# A minibinder against Thermoprotei fructose-bisphosphate aldolase

The starting design was a 63-residue, three-helix minibinder, modelled lying across several surface loops and helices of fructose-bisphosphate aldolase from Thermoprotei. All structures and binding effects described here came from calculation rather than experiment.

Target sequence: MPGNPRGRLGMNRNLFSYHLILVLVSGKLVRFYRIFRRDDKRTVIVALDHGRRHGPIPGIEDFCGVVSRLVDTGIDALMMTPAMIERVVEVAAGRVSMIARIDGTGTVKGPDETDDRLISSVKRAVRVGADAVSLMIYVGCPREAENLEKLARVVEEAEEYGIPVLAEVLPRPPHLPDAYSSETVAYASRIAVELGADIVKTYFTGEGFEKVVKSVPAPIVVLGGPKKPSGLDALHEAFEAIRRGAAGVAYGRNVFQHKRPELMARALVYVVHQALEPREALERAASEC

Starting design: SYFDMLLEQARQYYKKQREYFKKYRKKYAEEAKGMNSEVFLEFLKDDDDDDDDEDAVRDMIYS

Computed backbone of the complex, before any changes:
Amino acid sequence: MPGNPRGRLGMNRNLFSYHLILVLVSGKLVRFYRIFRRDDKRTVIVALDHGRRHGPIPGIEDFCGVVSRLVDTGIDALMMTPAMIERVVEVAAGRVSMIARIDGTGTVKGPDETDDRLISSVKRAVRVGADAVSLMIYVGCPREAENLEKLARVVEEAEEYGIPVLAEVLPRPPHLPDAYSSETVAYASRIAVELGADIVKTYFTGEGFEKVVKSVPAPIVVLGGPKKPSGLDALHEAFEAIRRGAAGVAYGRNVFQHKRPELMARALVYVVHQALEPREALERAASEC
Amino acid sequence: SYFDMLLEQARQYYKKQREYFKKYRKKYAEEAKGMNSEVFLEFLKDDDDDDDDEDAVRDMIYS
């Protein structure tokens, strides 16, 4: 009869390797829960990475100023390039999580606005204190294979450092001409998760969004796109997205181009984390100013 | 061209999105009639309502 095959001195290398694996897994979980609150599994992300594509557009011309207005609003994370994380560390460290945007070579005045290549690394993102890396993934376009390879390489490096990967998934022509439908968004988002994305940022697709959530086994945060005509439009979208299973929002221009970005951010926190309707969220946010 | 395909997609989506939000802005305007909250009313009157804003359409390409 076999006795204890692992006597006191016979503890094998797998036990020590298991503890090392747990540390690497725990680091990713720690970083994930700095972005997503444990009690509701939701997040409010403010995207501030527009400058690398558009230059100093309205609302981010005074970059440190807008960051200073946002860090005490209750938002969970800011998204920006590693270089910009370094510029705001004095005002942001210990107050909000950072998501490092590590790709983005397409500019609005450049030869190919949609060709987003790596501009940094997971190693650099970890060094500047990020809790996740983010990148743009175009699906259905001529450069689809290059985009998917970029994701796969970032995922491999991210596993070495124990850091979540947020893929911003945008369906594109010519092969995904109905880019904003629930069917198309689910298709493209699932591909990113199959390649190892931990978090998906993509379009809110309206009433069909529940189907996207059901078919994509990762938290989805919805993007806001260009500034909407009214701050209530953006709050309404966030409210409807949460009701349909989004894990939060990643809004940029709807926050930083709003006349009162800090009030908009506080209202988003109420909509996302307390599921308040836009009216009540605004009233609660305003009472705190 | 490829960029022209992107623009046409974005234009169609922008128009749909604007029509959707016009409906809900009317709803919120009706709710505001009995309210004293200047903040709520300010959010209702935040921007112009321009279905043909080509700069916004172009910006739709990038999130």
């Amino acid at each position: 009869m076999p006795g204890n095959p692992r006597g006191r001195l016979g503890m094998n290398r797998n036990l020590f390797s298991y503890h090392l694996i747990l540390v690497l897994v725990s680091g990713k979980l720690v970083r994930f829960y700095r972005i997503f609150r444990r009690d509701d599994k939701r997040t409010v992300i403010v995207a501030l990475d527009h400058g690398r594509r558009h230059g100093p557009i309205p609302g981010i011309e005074d970059f440190c100023g807008v960051v200073s207005r946002l860090v005490d609003t209750g938002i969970d994370a800011l998204m920006m390039t590693p270089a910009m994380i370094e510029r705001v560390v004095e005002v942001a460290a210990g107050r909000v999580s950072m998501i490092a945007r590590i790709d983005g070579t397409g500019t609005v005045k450049g030869p190919d606005e949609t060709d987003d290549r790596l501009i940094s690394s997971v190693k650099r993102a970890v060094r500047v204190g990020a809790d996740a890396v983010s990148l743009m993934i175009y699906v259905g376009c001529p450069r689809e294979a290059e985009n998917l390879e970029k994701l796969a390489r970032v995922v491999e490096e991210a596993e070495e450092y124990g850091i979540p990967v947020l893929a911003e998934v945008l369906p594109r022509p010519p092969h995904l001409p109905d880019a904003y439908s629930s069917e198309t968004v689910a298709y493209a988002s699932r591909i990113a998760v199959e390649l190892g994305a931990d978090i998906v940022k993509t379009y809110f697709t309206g009433e069909g969004f529940e189907k996207v959530v059901k078919s994509v086994p990762a938290p989805i945060v919805v993007l806001g796109g260009p500034k909407k005509p009214s701050g209530l439009d953006a709050l309404h979208e966030a409210f409807e997205a949460i009701r349909r299973g989004a894990a939060g929002v990643a809004y940029g221009r709807n926050v930083f181009q709003h006349k009162r970005p800090e009030l908009m951010a506080r209202a988003l926190v109420y909509v996302v984390h307390q599921a308040l309707e836009p009216r009540e969220a605004l009233e609660r946010a305003a009472s705190e100013c | 061209s490829y960029f022209d395909m992107l623009l046409e997609q974005a234009r169609q989506y922008y128009k749909k999105q604007r029509e959707y939000f016009k409906k809900y802005r009317k709803k919120y305007a009706e709710e505001a009639k009995g309210m004293n909250s200047e903040v709520f009313l300010e959010f209702l009157k935040d921007d112009d309502d321009d279905d043909d804003d080509e700069d916004a359409v172009r910006d739709m390409i990038y999130s």

The binder's first helix ran from the target's proline-rich loop around P173 to target D233 and H236. Its second helix laid V39, F40, F43 and L44 on a largely nonpolar patch around target L232 and L282, and its C-terminal end reached target R53, R172 and R253. Each variant was compared with the parent sequence, meaning the best design up to that point.

1. D59->N + Y62->F. In the binder's third helix, D59 had rested on target P226, while Y62, in the tail, had touched target R53, H54 and V108. The variant was predicted to bind more tightly and became the parent sequence. N59 added a hydrogen bond to target R253, and F62 lay against target R53, E113, T114 and Y138. Either the new bond or the resettled ring could have been responsible.

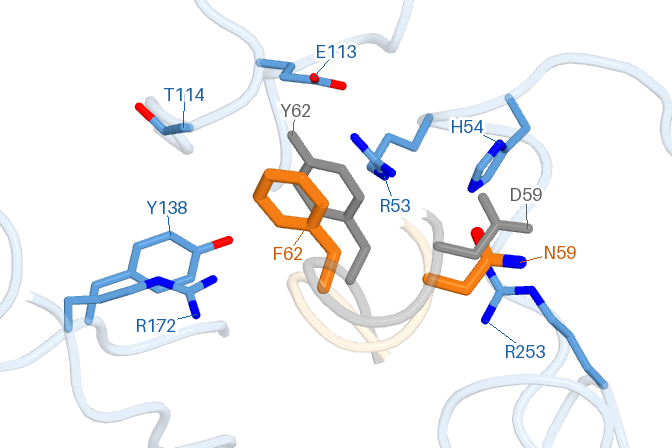
D59->N + Y62->F near target R53, E113, T114 and R253, with old side chains in gray, new ones in orange and target residues in blue. These views use one predicted model apiece and draw its polar contacts as dashes; the text follows the consensus of the predictions, so the two can differ.

2. I61->L. This third-helix residue of the binder had hydrogen-bonded to target R172 through its backbone. The modelled interface deteriorated, and I61 stayed. Leucine kept that bond, but neighboring binder M60 lost contact with target Y180. Moving the side chain's branch point may have disturbed local packing.

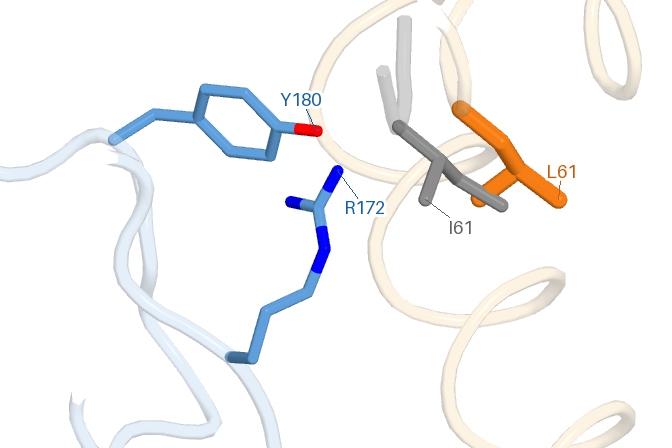
I61->L beside target R172 and Y180.

3. A10->R. Binder A10, in the first helix, had only grazed target Y180. The mutation was strongly disfavored by the calculation and was dropped. No reliable binding pose emerged, so there were no new contacts to inspect. A long, charged side chain may have lacked room where a methyl group had sat.

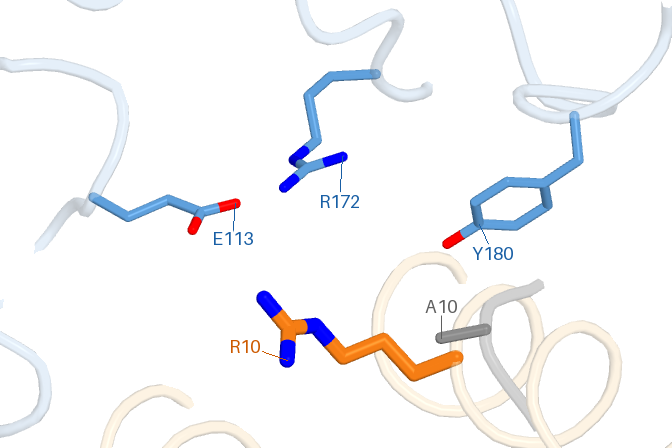
A10->R with target E113, R172 and Y180.

4. F43->W + S63->P. Binder F43, in the second helix, had nestled among target G231, L232, L235, H258, L263, M264 and L282. The terminal S63 had hydrogen-bonded to target H50 and E168 and touched L223. Together the mutations were predicted to stabilize the complex, and both were carried forward. W43 kept all those neighbors but L235, along with a backbone hydrogen bond to target S230. P63 gave up the serine's bonds and lay against target L170, Y203 and L223. Both sites plausibly suited nonpolar rings, though their contributions were not separated.

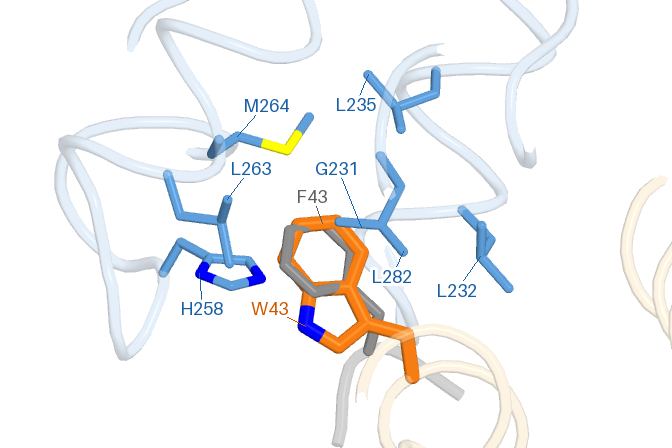
F43->W among target L232, L235, H258, L263, M264 and L282.

5. L6->Q + F21->I. In the binder's first helix, L6 had leaned on target R172 and P173, and F21 had spanned target K228, D233 and E237. The result was a poorer predicted binder, so the parent sequence stood. Q6 kept its neighbors and added a hydrogen bond to target E113, whereas I21 reached only D233. The extra bond perhaps failed to repay the loss of nonpolar surface.

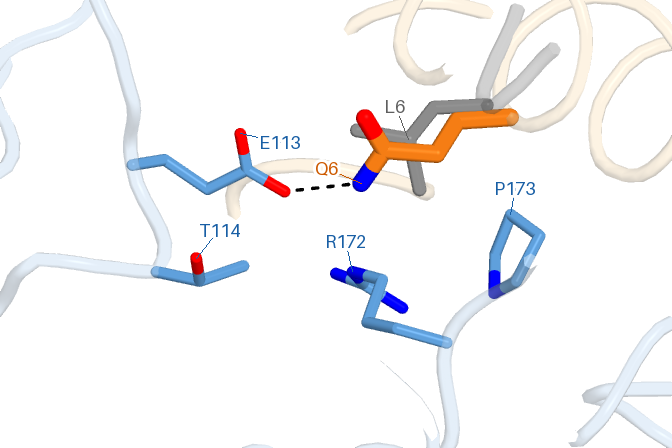
L6->Q next to target E113, R172 and P173.

6. M35->E. Binder M35, in the loop after the first helix, had lain against target R279. The modelled interface improved, and E35 joined the parent sequence. The glutamate itself hardly reached R279, but adjacent binder N36 gained a hydrogen bond to it. The benefit may have come from a repositioned loop or from longer-range attraction to the arginine, since no direct salt bridge appeared.

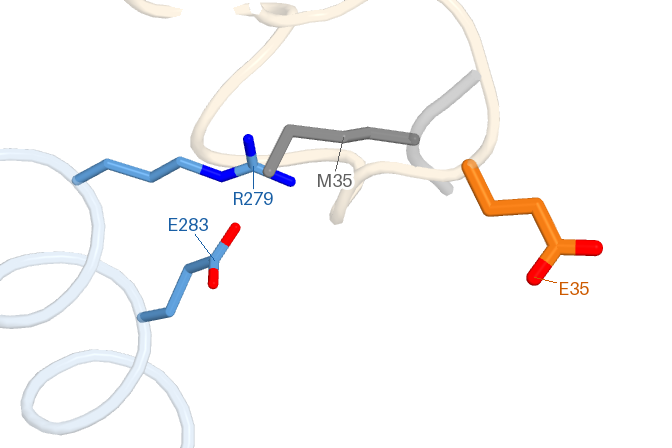
M35->E near target R279 and E283.

7. A10->R + E42->P. Binder A10 now sat against target Y180, and E42, in the second helix, had only brushed target K259. The pair was predicted to destabilize the complex severely and was discarded. The model gave no trustworthy pose. R10 had already had that effect alone, so the proline's role could not be judged, although proline generally disrupts helices.

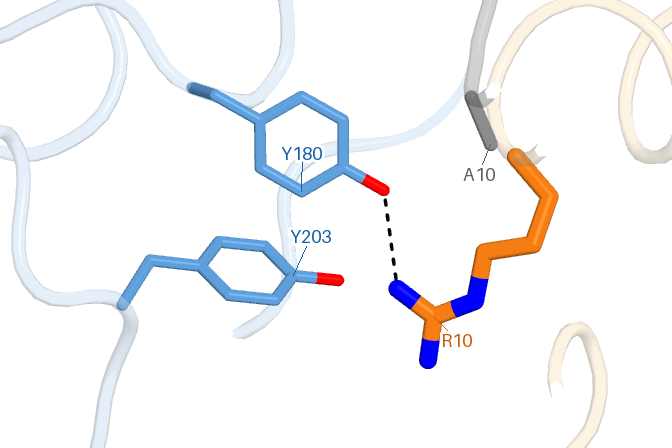
A10->R with target Y180 and Y203.

8. Y2->I + A10->F. Near the binder's N-terminus, Y2 had covered target T114, P142 and P173 and hydrogen-bonded to the P173 backbone, while A10 had touched target Y180. This variant was predicted to bind much more weakly, and neither mutation was kept. I2 reached only target P173 and P174, and F10, despite its size, scarcely met Y180. Other first-helix contacts disappeared too, suggesting that a lost anchor at position 2, added bulk at position 10, or both had shifted the helix.

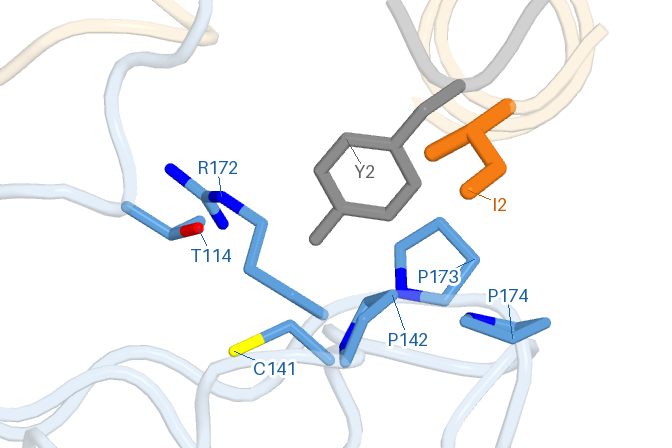
Y2->I by target T114, P142, P173 and P174.

9. M5->W + F62->L. Binder M5, in the first helix, had rested on target P173 and P174, and the tail's F62 on target R53, E113 and T114. The modelled interface deteriorated sharply, leaving the parent sequence unchanged. W5 touched target P173 and P177, while L62 kept R53 and E113 and exchanged T114 for H54 and V108. Binder Y2 came away from target T114 and P142. The bulky tryptophan may have displaced the start of the helix, but losing the ring at position 62 could also have mattered.

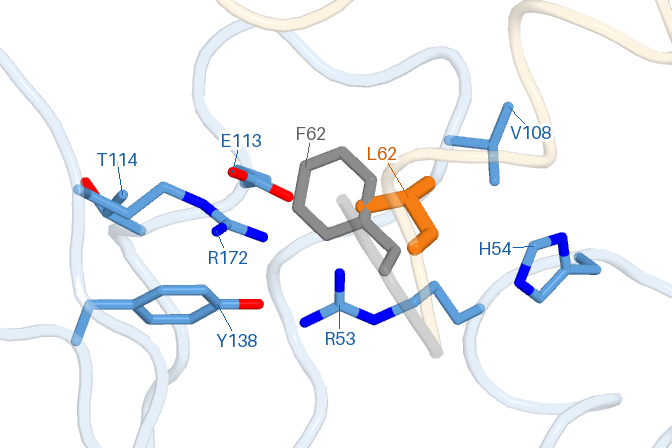
F62->L among target R53, H54, V108, E113 and T114.

10. Y2->I + W43->I. Binder Y2 had lain across target T114, P142 and P173, and W43 had occupied the patch lined by target L232, H258, L263, M264 and L282. The combination was a far poorer predicted binder and was set aside. I2 touched target P142, P173 and P174, but I43 retained only L282 and lost the backbone bond to target S230. Isoleucine was probably too short to fill this site, though the mutation at position 2 may have shared the cost.

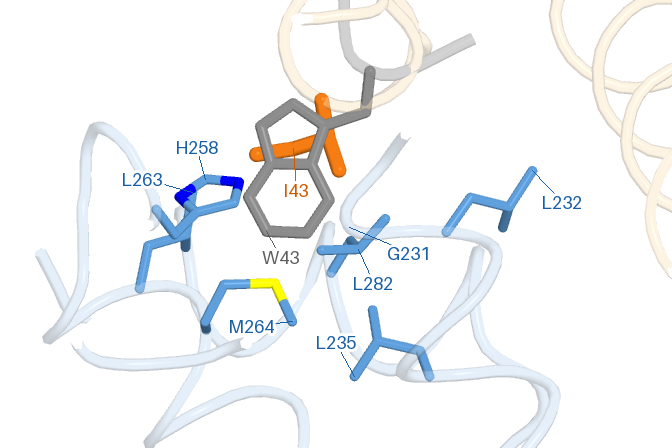
W43->I amid target L232, H258, L263, M264 and L282.

11. Y13->I. Binder Y13, in the first helix, had packed against target Y180 and hydrogen-bonded to the backbone of target F204. The calculation disfavored the mutation, and it was not adopted. I13 still touched Y180 but could not make the bond, and binder Y2, M5 and Q9 each lost a contact. A side chain branched so close to the backbone may have altered how the helix sat.

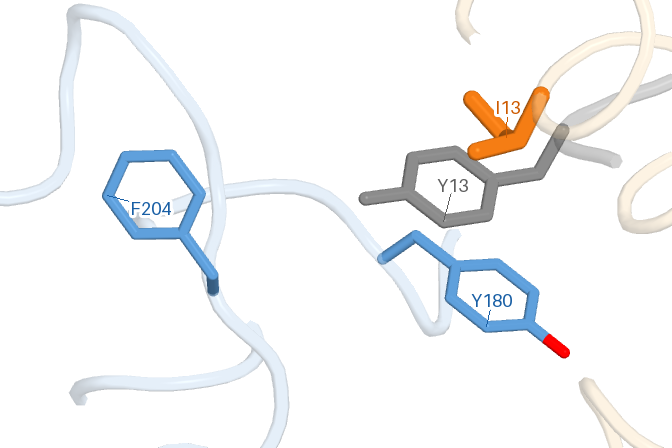
Y13->I beside target Y180 and F204.

12. R25->K. Late in the binder's first helix, R25 had formed a salt bridge with target D233 and touched target S230. Weaker binding was predicted, so arginine was retained. K25 made only glancing contact with target P229 and D233, and the salt bridge was gone. Positive charge alone seemed insufficient, probably because the pairing needed arginine's reach and its broad guanidinium group.

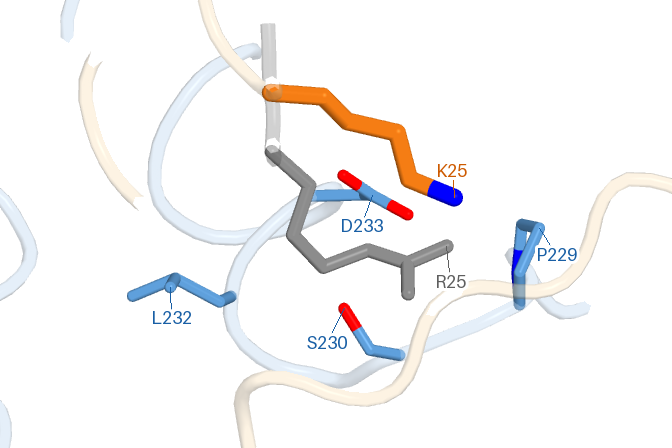
R25->K near target P229, S230 and D233.

13. F3->H + A56->Y. Binder F3, in the first helix, had touched target E113, and A56, in the third, had sat at the edge of target P226. The variant was predicted to destabilize the complex and went no further. H3 held no lasting contact. Y56 packed against P226, but binder Y14 lost its contact with that proline and binder N59 its bond to target R253. The added ring may have crowded its neighbors, although the loss of F3 was an equally possible cause.

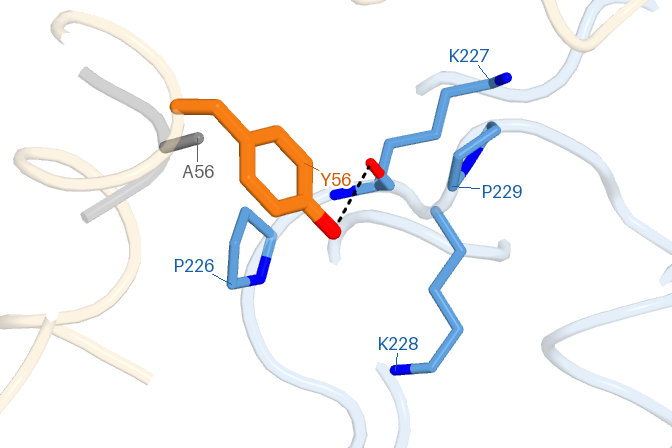
A56->Y with target P226, K227, K228 and P229.

14. Q17->N + A56->F. Both binder residues had been marginal contacts, Q17 in the first helix with target K228 and E237, and A56 with target P226. The pair was heavily disfavored by the calculation, and the parent sequence remained. No dependable pose was found. Crowding by a ring at position 56 was again conceivable, but asparagine, which favors helices less than glutamine does, could also have contributed.

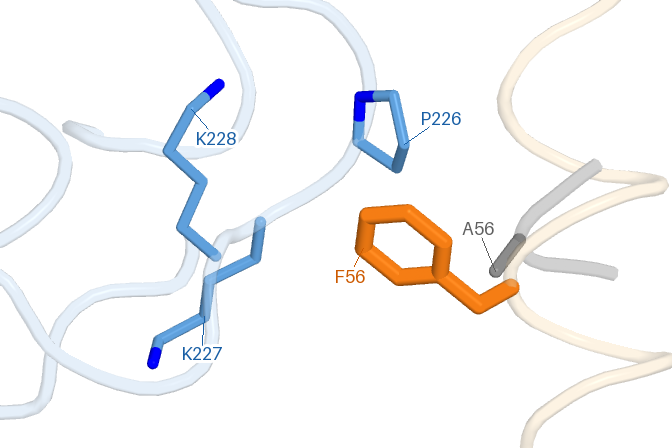
A56->F near target P226, K227 and K228.

15. Q9->E. Binder Q9, in the first helix, had touched target P173 and P177 and hydrogen-bonded to the backbones of L176 and P177. Predicted binding was essentially unchanged, and Q9 was left in place. E9 moved along the target loop to P177, A179 and Y180, bonding to the backbones of D178 and A179. The new bonds may have offset the old ones and the repulsion from nearby D178.

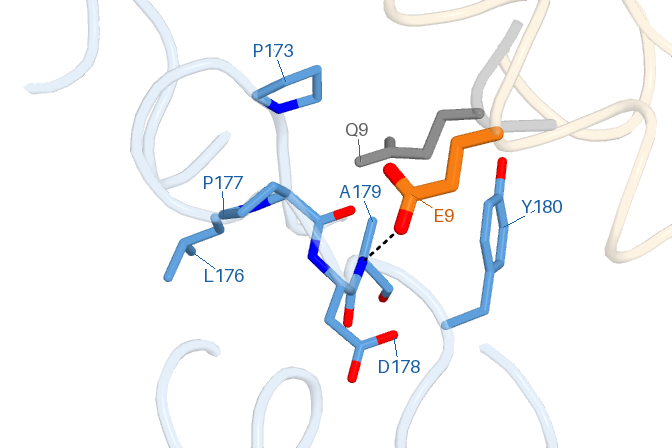
Q9->E along target P173, L176, P177, D178, A179 and Y180.

16. Y13->Q + Y24->F. In the binder's first helix, Y13 had touched target Y180 and bonded to the target F204 backbone, while Y24 had rested on target H236. This was a better predicted binder and became the parent sequence. Q13 kept the Y180 contact without the bond, and F24 touched target L232 as well as H236. Removing the hydroxyl may have let the ring settle against the leucine, though neither mutation was tested alone. The bond to F204 was evidently dispensable in this combination, so its loss need not have explained the result with I13.

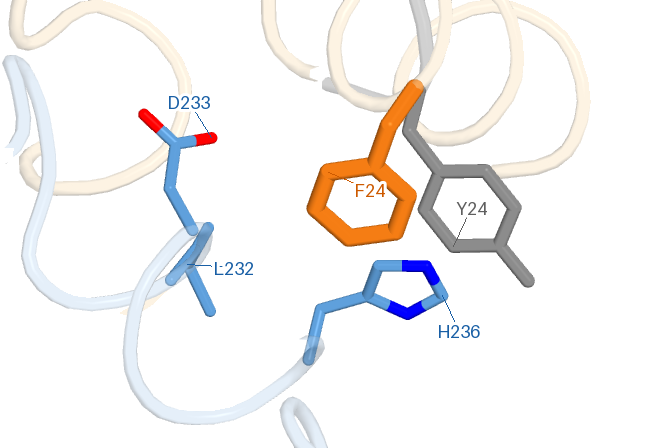
Y24->F beside target L232, D233 and H236.

17. D47->E + D48->N. In the binder's acidic loop, D47 had just skimmed target P229, while D48 had touched it and formed a salt bridge with target K227. The modelled interface was about as good as before, and the parent sequence was kept. E47 remained peripheral, and N48 kept the P229 contact without the salt bridge. That charge pair appeared to contribute little, perhaps because water competed for it.

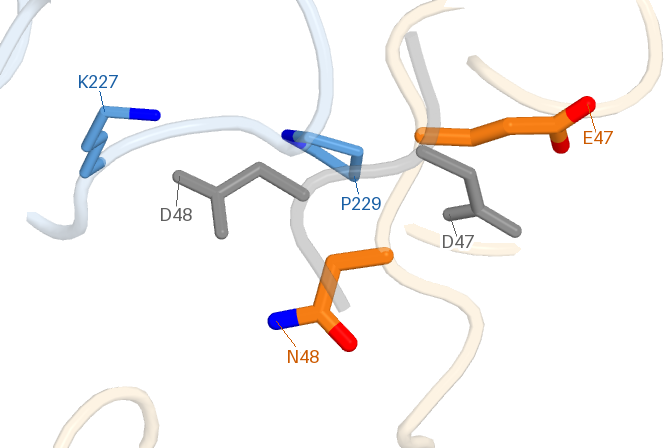
D47->E + D48->N near target K227 and P229.

The best design overall was variant 16, which carried Y13->Q + Y24->F + M35->E + F43->W + D59->N + Y62->F + S63->P. It had a confidently modelled interface and was predicted to bind much more tightly than the starting design.

Final design: SYFDMLLEQARQQYKKQREYFKKFRKKYAEEAKGENSEVFLEWLKDDDDDDDDEDAVRNMIFP

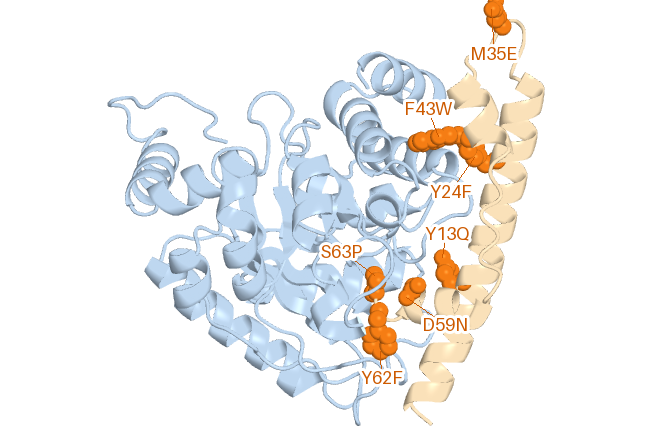
The final complex, with the target in pale blue, the binder in pale orange and side chains that differ from the start as orange spheres.

Against this target, the predictions favored a large aromatic residue at binder position 43, filling the site among target L232, H258, L263, M264 and L282, with F24, Y28, F40 and L44 of the binder also covering L232. At the target's proline-rich loop, the best model retained binder Y2, M5 and L6 around P173. In the tail, the calculation favored binder N59 bonded to target R253, F62 beside target R53 and P63 against target L170 and L223. Much of this evidence came from paired mutations, leaving individual contributions uncertain.

Single mutations gave clearer predicted preferences: arginine over lysine at binder position 25 facing target D233, glutamate over methionine at 35 near target R279, isoleucine over leucine at 61, and alanine over arginine at 10. Binder positions 9, 47 and 48 tolerated the similar polar residues tried. The calculation disfavored isoleucine at 13, and every variant that put a bulky side chain at 10 or 56 or replaced an aromatic ring at 2, 21, 43 or 62 with an aliphatic group.